The starting design is a helical minibinder of 93 residues that sits against the UmuC domain of DNA polymerase IV 2 from Mycobacterium tuberculosis. Every complex described here is a computed model, and every binding outcome is a prediction rather than a measurement.

Target sequence: ILHVDLDQFLASVELLRHPELAGLPVIVGGNGDPTEPRKVVTCASYEARAYGVRAGMPLRTAARRCPEATFLPSNPAAYNAASEEVVALLRDLGYPVEVWGWDEAYLAVAPGTPDDPIEVAEEIRKVILSQTGLSCSIGISDNKQRAKIATGLAKPAGIYQLTDANWMAIMGDRTVEALWGVG

Starting binder sequence: QSPMDRLIQRFARRAYRSRPGRRVLRELFRRVDRLEDDDEEAFEEVNEPLPQAMGEFDPDFSATDQYLFQEEFATTDFRRFKRIVRRARRALQ

In silico complex, binder last:
Amino acid sequence: ILHVDLDQFLASVELLRHPELAGLPVIVGGNGDPTEPRKVVTCASYEARAYGVRAGMPLRTAARRCPEATFLPSNPAAYNAASEEVVALLRDLGYPVEVWGWDEAYLAVAPGTPDDPIEVAEEIRKVILSQTGLSCSIGISDNKQRAKIATGLAKPAGIYQLTDANWMAIMGDRTVEALWGVG
Amino acid sequence: QSPMDRLIQRFARRAYRSRPGRRVLRELFRRVDRLEDDDEEAFEEVNEPLPQAMGEFDPDFSATDQYLFQEEFATTDFRRFKRIVRRARRALQ
Repeated sequence: ILHVDLDQFLASVELLRHPELAGLPVIVGGNGDPTEPRKVVTCASYEARAYGVRAGMPLRTAARRCPEATFLPSNPAAYNAASEEVVALLRDLGYPVEVWGWDEAYLAVAPGTPDDPIEVAEEIRKVILSQTGLSCSIGISDNKQRAKIATGLAKPAGIYQLTDANWMAIMGDRTVEALWGVG
Repeated sequence: QSPMDRLIQRFARRAYRSRPGRRVLRELFRRVDRLEDDDEEAFEEVNEPLPQAMGEFDPDFSATDQYLFQEEFATTDFRRFKRIVRRARRALQ
């Protein structure tokens, strides 16, 4: 099973529409106005994440942490269009595809084919990037759950194969301190 | 069923399967119980880490899910959010 996940999807789609912002911090959320209450970051470019900006963060907080960021409104029509293009490319590869939302899909590489799953993953990354300009990360494992975990280890722009041998080491502890900042 | 309700329910069920996930849920429930009606900053602070937590403990959590969750959060009042979280807590019993 391959899990394909588009890197910083909303931000990447906006960067294609605003190439002058490439390499600069971009924050997508609400109406693109960081003074609005209750509006939160929906997606941040990796440059903005370097300032500690994360999805779910209030736009006002994000503006304080990254004053140089460009704030853009959410544009679901653009995200739908980009997602449809990527899905069409994945379906043309000839493997069964299961689509999850805008930015994720599972591909079944059938047992008994000569195809190396890492080589298939490399071709997927190449085709999507060359045809759409979007980057993805790919996790490979024997089931969907493990493949998605492997994708998290692959990000950004990577491929990671998760095996029985390294599965237990990867299930490391997660703490409330990491999520809510309590020391 | 709204996106926020569906997503919090799904997250709670899946996070409950592991010790790290149960720790995250305990803190969420504790923070929600302490929320005061007029404390908008506290409400935003409870929500802030939720997309990351959902992404880590819910294999099906997608950019679409995150978009829909945050759109509903923008218009949801504190009492409705608290009811949703408490319903998810009761469903774990």

The binder's helix 2 rests near target W180, while helix 3 runs past target R38 and the stretch from A55 to P58. The following loop reaches target W100 and K148, and helix 4 lies across target V40, T42 and W102. All mutations are in the binder, and each variant is compared with its parent, the best design so far.

Problem: Which way does affinity for the target move with P51I?

Solution: Upward, by prediction, and P51I is kept. Both side chains lie against target A55 and G56, but proline tends to strain a helix, so isoleucine may let helix 3 sit better. Nearby, binder N47 gains a hydrogen bond to the backbone of target G56.

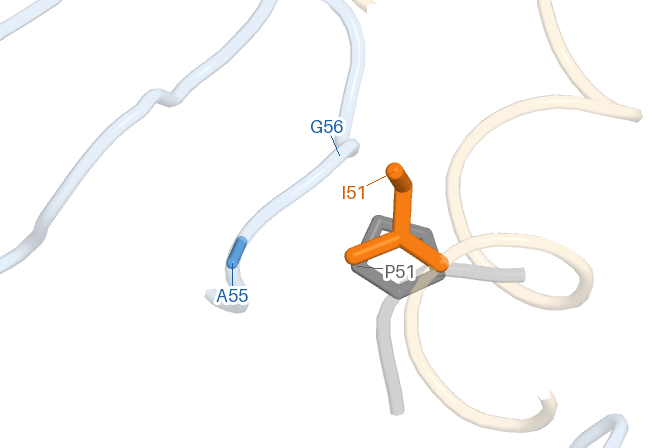
P51I beside target A55 and G56, with the old side chain gray, the new one orange and target residues blue. Here and below, any dashes link polar atoms that lie close in one sampled model; the text goes by what most predictions agree on, which may be fewer bonds.

Problem: How does F73M alter the interaction between binder and target?

Solution: The predicted interaction is diminished, so the parent stays. In helix 4, the backbone of F73 hydrogen-bonds to target R38, which methionine only grazes. The binder shifts and its E44 also lets go of target R38, suggesting that the rigid aromatic ring helps seat this region.

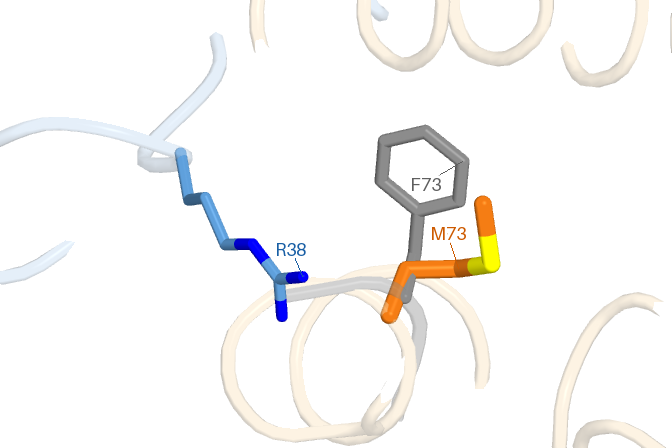
F73M with target R38.

Problem: Is S62N worth making in the binder?

Solution: Probably, yes. A gain in binding is predicted, and S62N carries forward. Serine in this loop brushes target W100, G101 and E104, and asparagine also reaches target D103. The binder repositions and its A63 settles against that aspartate, which may matter more than the asparagine's own faint contacts.

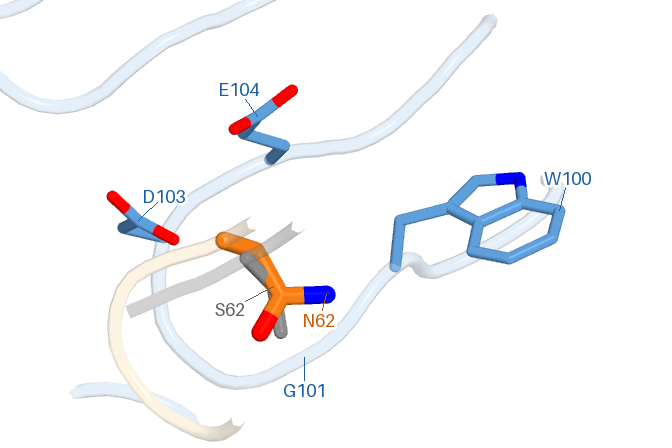
S62N near target W100, G101, D103 and E104.

Problem: Would one expect the E48H variant to bind less well than the parent?

Solution: Yes, weaker binding is expected, and E48 stays. Histidine keeps this helix 3 position's contacts with target R54, G56 and M57, and even adds a hydrogen bond to the backbone of target A55. The contacts do not explain the drop, though losing a negative charge near target R54 might.

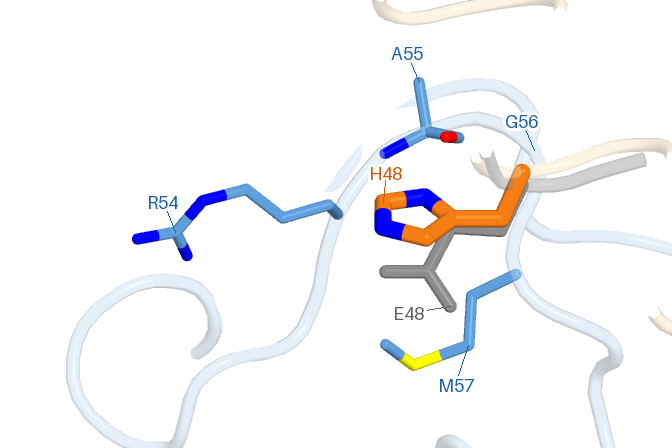
E48H against target R54, A55, G56 and M57.

Problem: In which direction does Q66F move the affinity?

Solution: Steeply downward, in the prediction, so Q66 is retained. From helix 4, glutamine hydrogen-bonds to the backbone of target T42. Phenylalanine cannot make that bond and may be too bulky, but the variant cannot be placed reliably on the target, so the cause is uncertain.

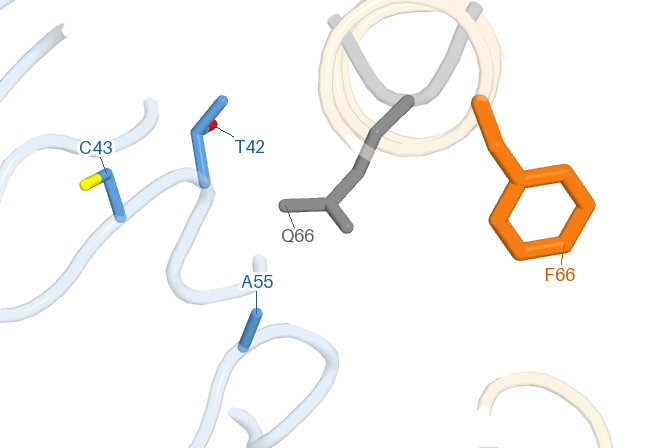
Q66F with target T42, C43 and A55.

Problem: What does I51V do to the interaction with the target?

Solution: The modelled interaction is enhanced, and valine replaces isoleucine in the parent. Both touch target A55 and G56, so the contacts offer no explanation. Perhaps valine fits this close approach more comfortably while still avoiding proline's backbone strain.

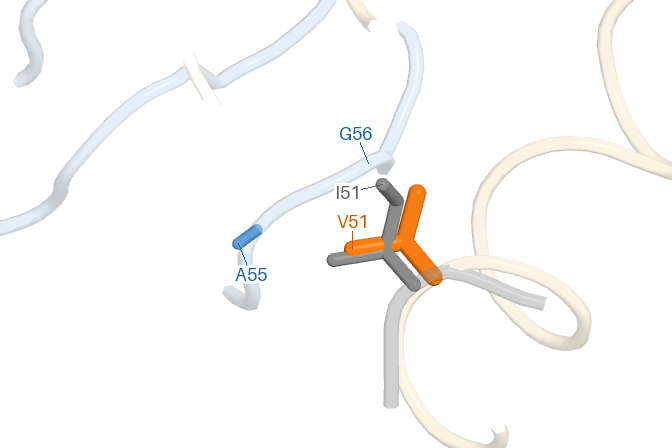
I51V beside target A55 and G56.

Problem: Are N62L and Q70Y worth making together?

Solution: Probably not; binding is predicted to fall sharply, and neither is kept. Leucine trades asparagine's light contacts for packing against target W100. Tyrosine, in helix 4, keeps glutamine's contact with target V40 and extends to target T42 and G56. The binder moves, and its E44 loses a salt bridge to target R60. Added bulk may displace it, but neither mutation can be blamed alone.

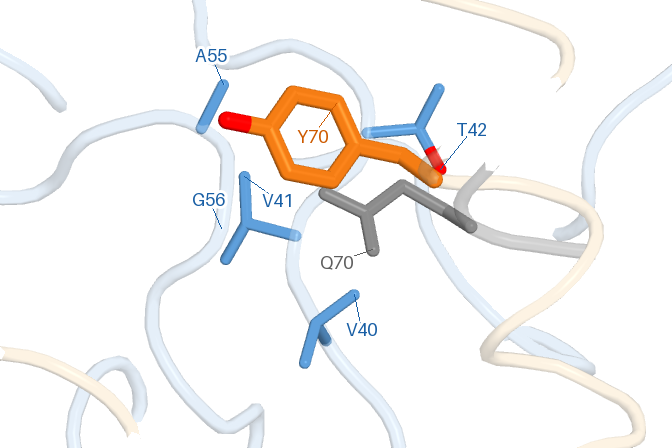
Q70Y among target V40, V41, T42, A55 and G56.

Problem: Should a variant with P20R and Q70A bind less well than the parent?

Solution: No; better binding is anticipated, and both carry forward. In helix 2, arginine skims target E177, where proline has no lasting contact. Alanine gives up glutamine's packing against target V40, only brushing it and target T42, while binder E45 gains a hydrogen bond to target T61. Removing a helical proline or easing crowding could each help.

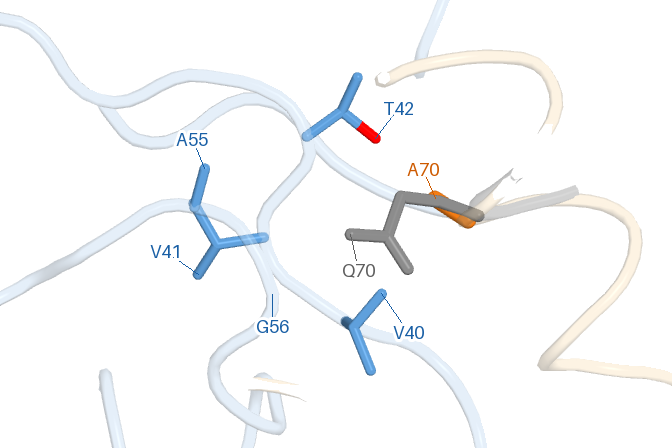
Q70A among target V40, V41, T42, A55 and G56.

Problem: Where does affinity go with Y67H and A74W?

Solution: Downward, as computed, and both helix 4 mutations are dropped. Tyrosine spans target T42, S74, P76 and W102, whereas histidine reaches only the last two. Tryptophan leans on target K39, which alanine hardly reaches, and binder Q66 loses its bond to target T42. The smaller ring at 67 is a plausible cause, though it is not tested alone.

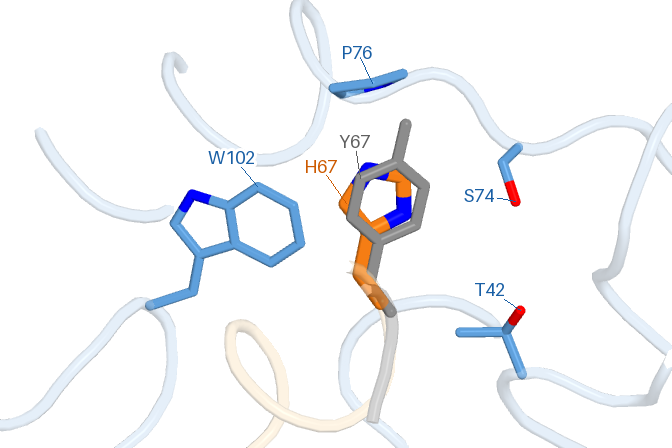
Y67H with target T42, S74, P76 and W102.

Problem: How do R19P and A70N together alter the interaction?

Solution: They leave predicted binding about the same, so the parent stands. Neither residue at binder position 19 holds a target contact. Unlike alanine, asparagine packs against target V40 and hydrogen-bonds to target T42 and the V41 backbone. However, binder Q66 loses its bond to target T42, and binder Y67 its packing there, so gains and losses may cancel.

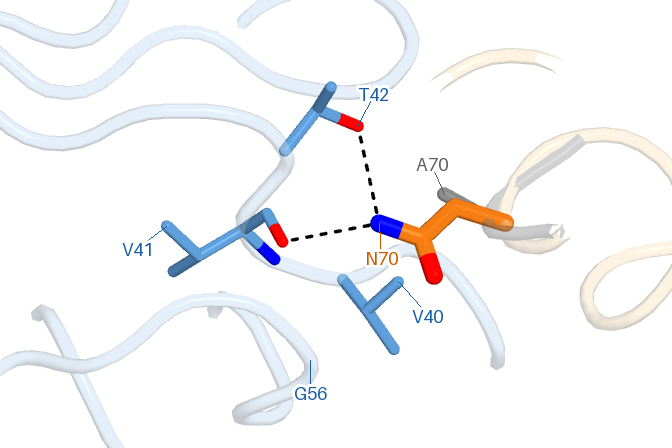
A70N beside target V40, V41, T42 and G56.

Problem: Is it worth pairing E48F with A63P?

Solution: Probably not; a large loss of binding is predicted, and the pair is discarded. Phenylalanine preserves glutamate's contacts with target R54, G56 and M57 but, like histidine, removes the negative charge. Proline in helix 4 still touches target D103, yet it has no amide hydrogen and loses alanine's backbone bond to that residue. Either change could be responsible.

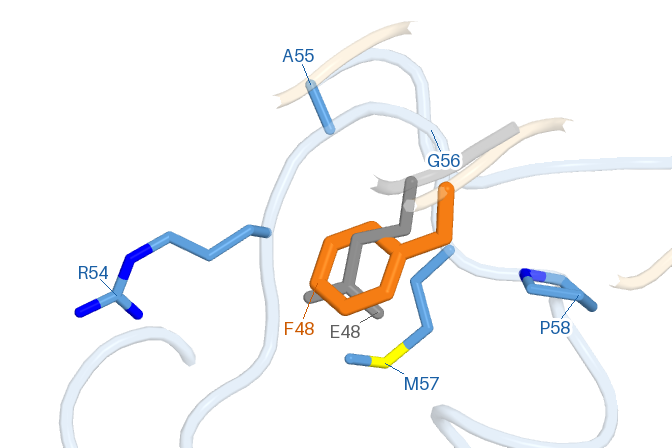
E48F along the target stretch from R54 to P58.

Problem: Would one anticipate weaker binding from the A74E variant?

Solution: No, comparable binding is predicted, and A74 remains. Alanine only grazes target R38 and K39, while glutamate lies against target K39 and V40 and hydrogen-bonds to the latter's backbone. The cost of stripping water from a charged group may offset those contacts.

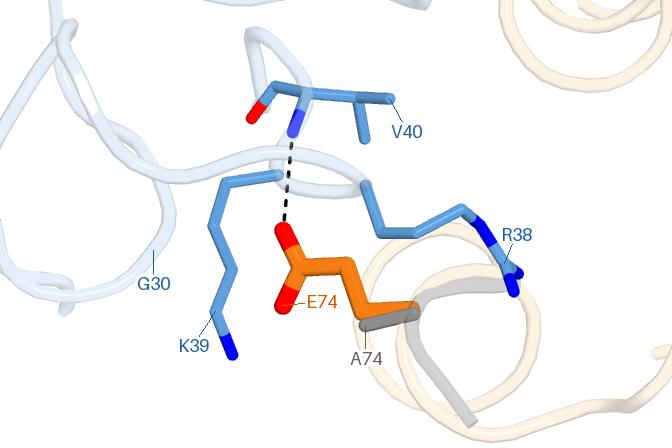
A74E near target G30, R38, K39 and V40.

Problem: Which way does F61Y move the affinity?

Solution: Nowhere much; predicted affinity stays put, as does the parent. This loop phenylalanine is in marginal contact with target E104, and tyrosine adds only a light touch on target K148. The extra hydroxyl apparently finds no firm partner.

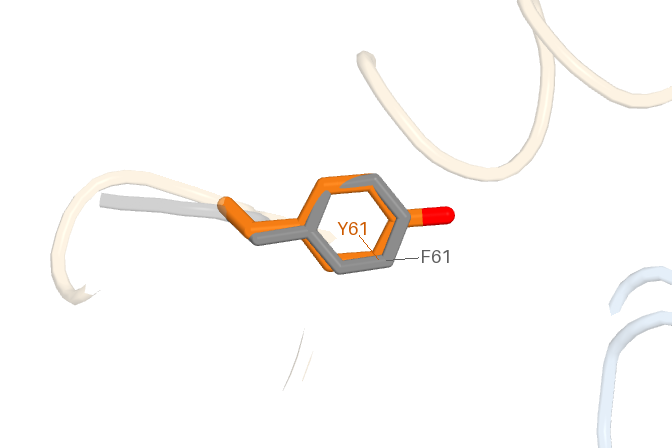
F61Y, with no target residue close enough to be drawn.

Problem: How does the interaction change with E40W and P59W?

Solution: It is greatly diminished in the prediction, and neither mutation is kept. In helix 3, glutamate's salt bridge to target R38 gives way to tryptophan packing against target R38 and P58. In the loop, P59W loses a backbone hydrogen bond to target K148. The binder shifts, and its F43 and E44 also release target R38. Losing either anchor could explain the result.

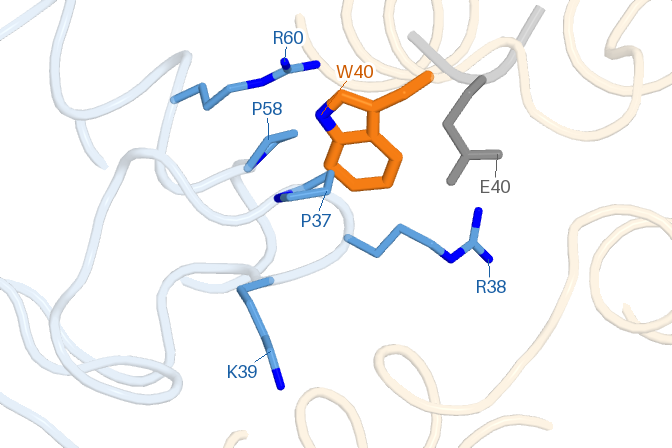
E40W with target P37, R38, K39, P58 and R60.

Problem: Is R20Y a worthwhile mutation?

Solution: Not for binding; little change is expected, and R20 stays. Arginine's faint contact with target E177 disappears, and tyrosine forms no stable replacement. That contact therefore seems to contribute little.

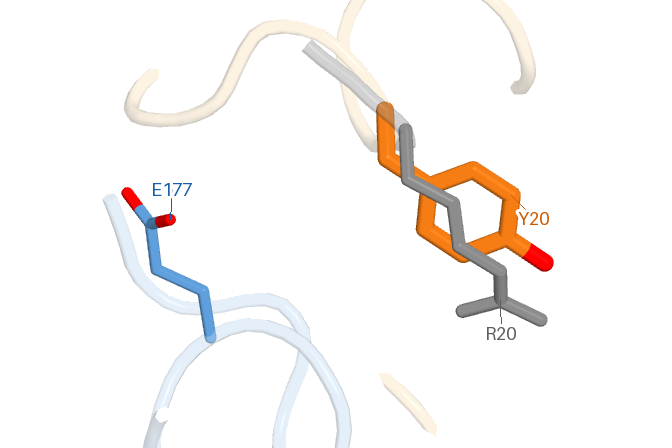
R20Y with target E177.

The best design overall carries P20R, P51V, S62N and Q70A. It is predicted to bind far better than the starting design, and its interface is modelled with confidence.

Final binder sequence: QSPMDRLIQRFARRAYRSRRGRRVLRELFRRVDRLEDDDEEAFEEVNEPLVQAMGEFDPDFNATDQYLFAEEFATTDFRRFKRIVRRARRALQ

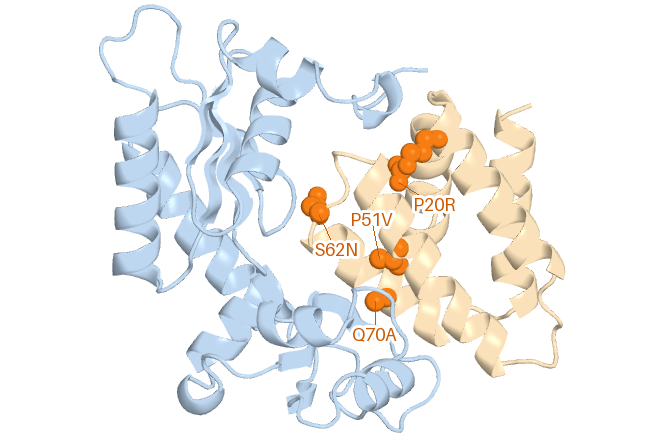
The final complex, with the target pale blue, the binder pale orange and side chains that differ from the start as orange spheres.

For this target, the predictions favor an interface carried by helices 3 and 4 and the loop between them. On helix 3 they favor acidic side chains facing arginines: binder E40 at target R38, binder E44 at target R60 and binder E48 beside target R54. Binder position 51 does best with a compact hydrophobic residue, with valine ahead of isoleucine and isoleucine ahead of proline.

In the binder's loop and helix 4, they favor asparagine at 62, glutamine at 66 and phenylalanine at 73. Evidence from paired mutations, which is less certain, supports keeping P59, A63 and Y67, with a small residue such as alanine or asparagine at 70.

The predictions argue against large aromatics at binder position 66 and, more tentatively, at 40, 48, 59 and 70, especially where they cost a charge or a hydrogen bond. Binder positions 20, 61 and 74 tolerate some variation, and extra contacts alone do not ensure better predicted binding.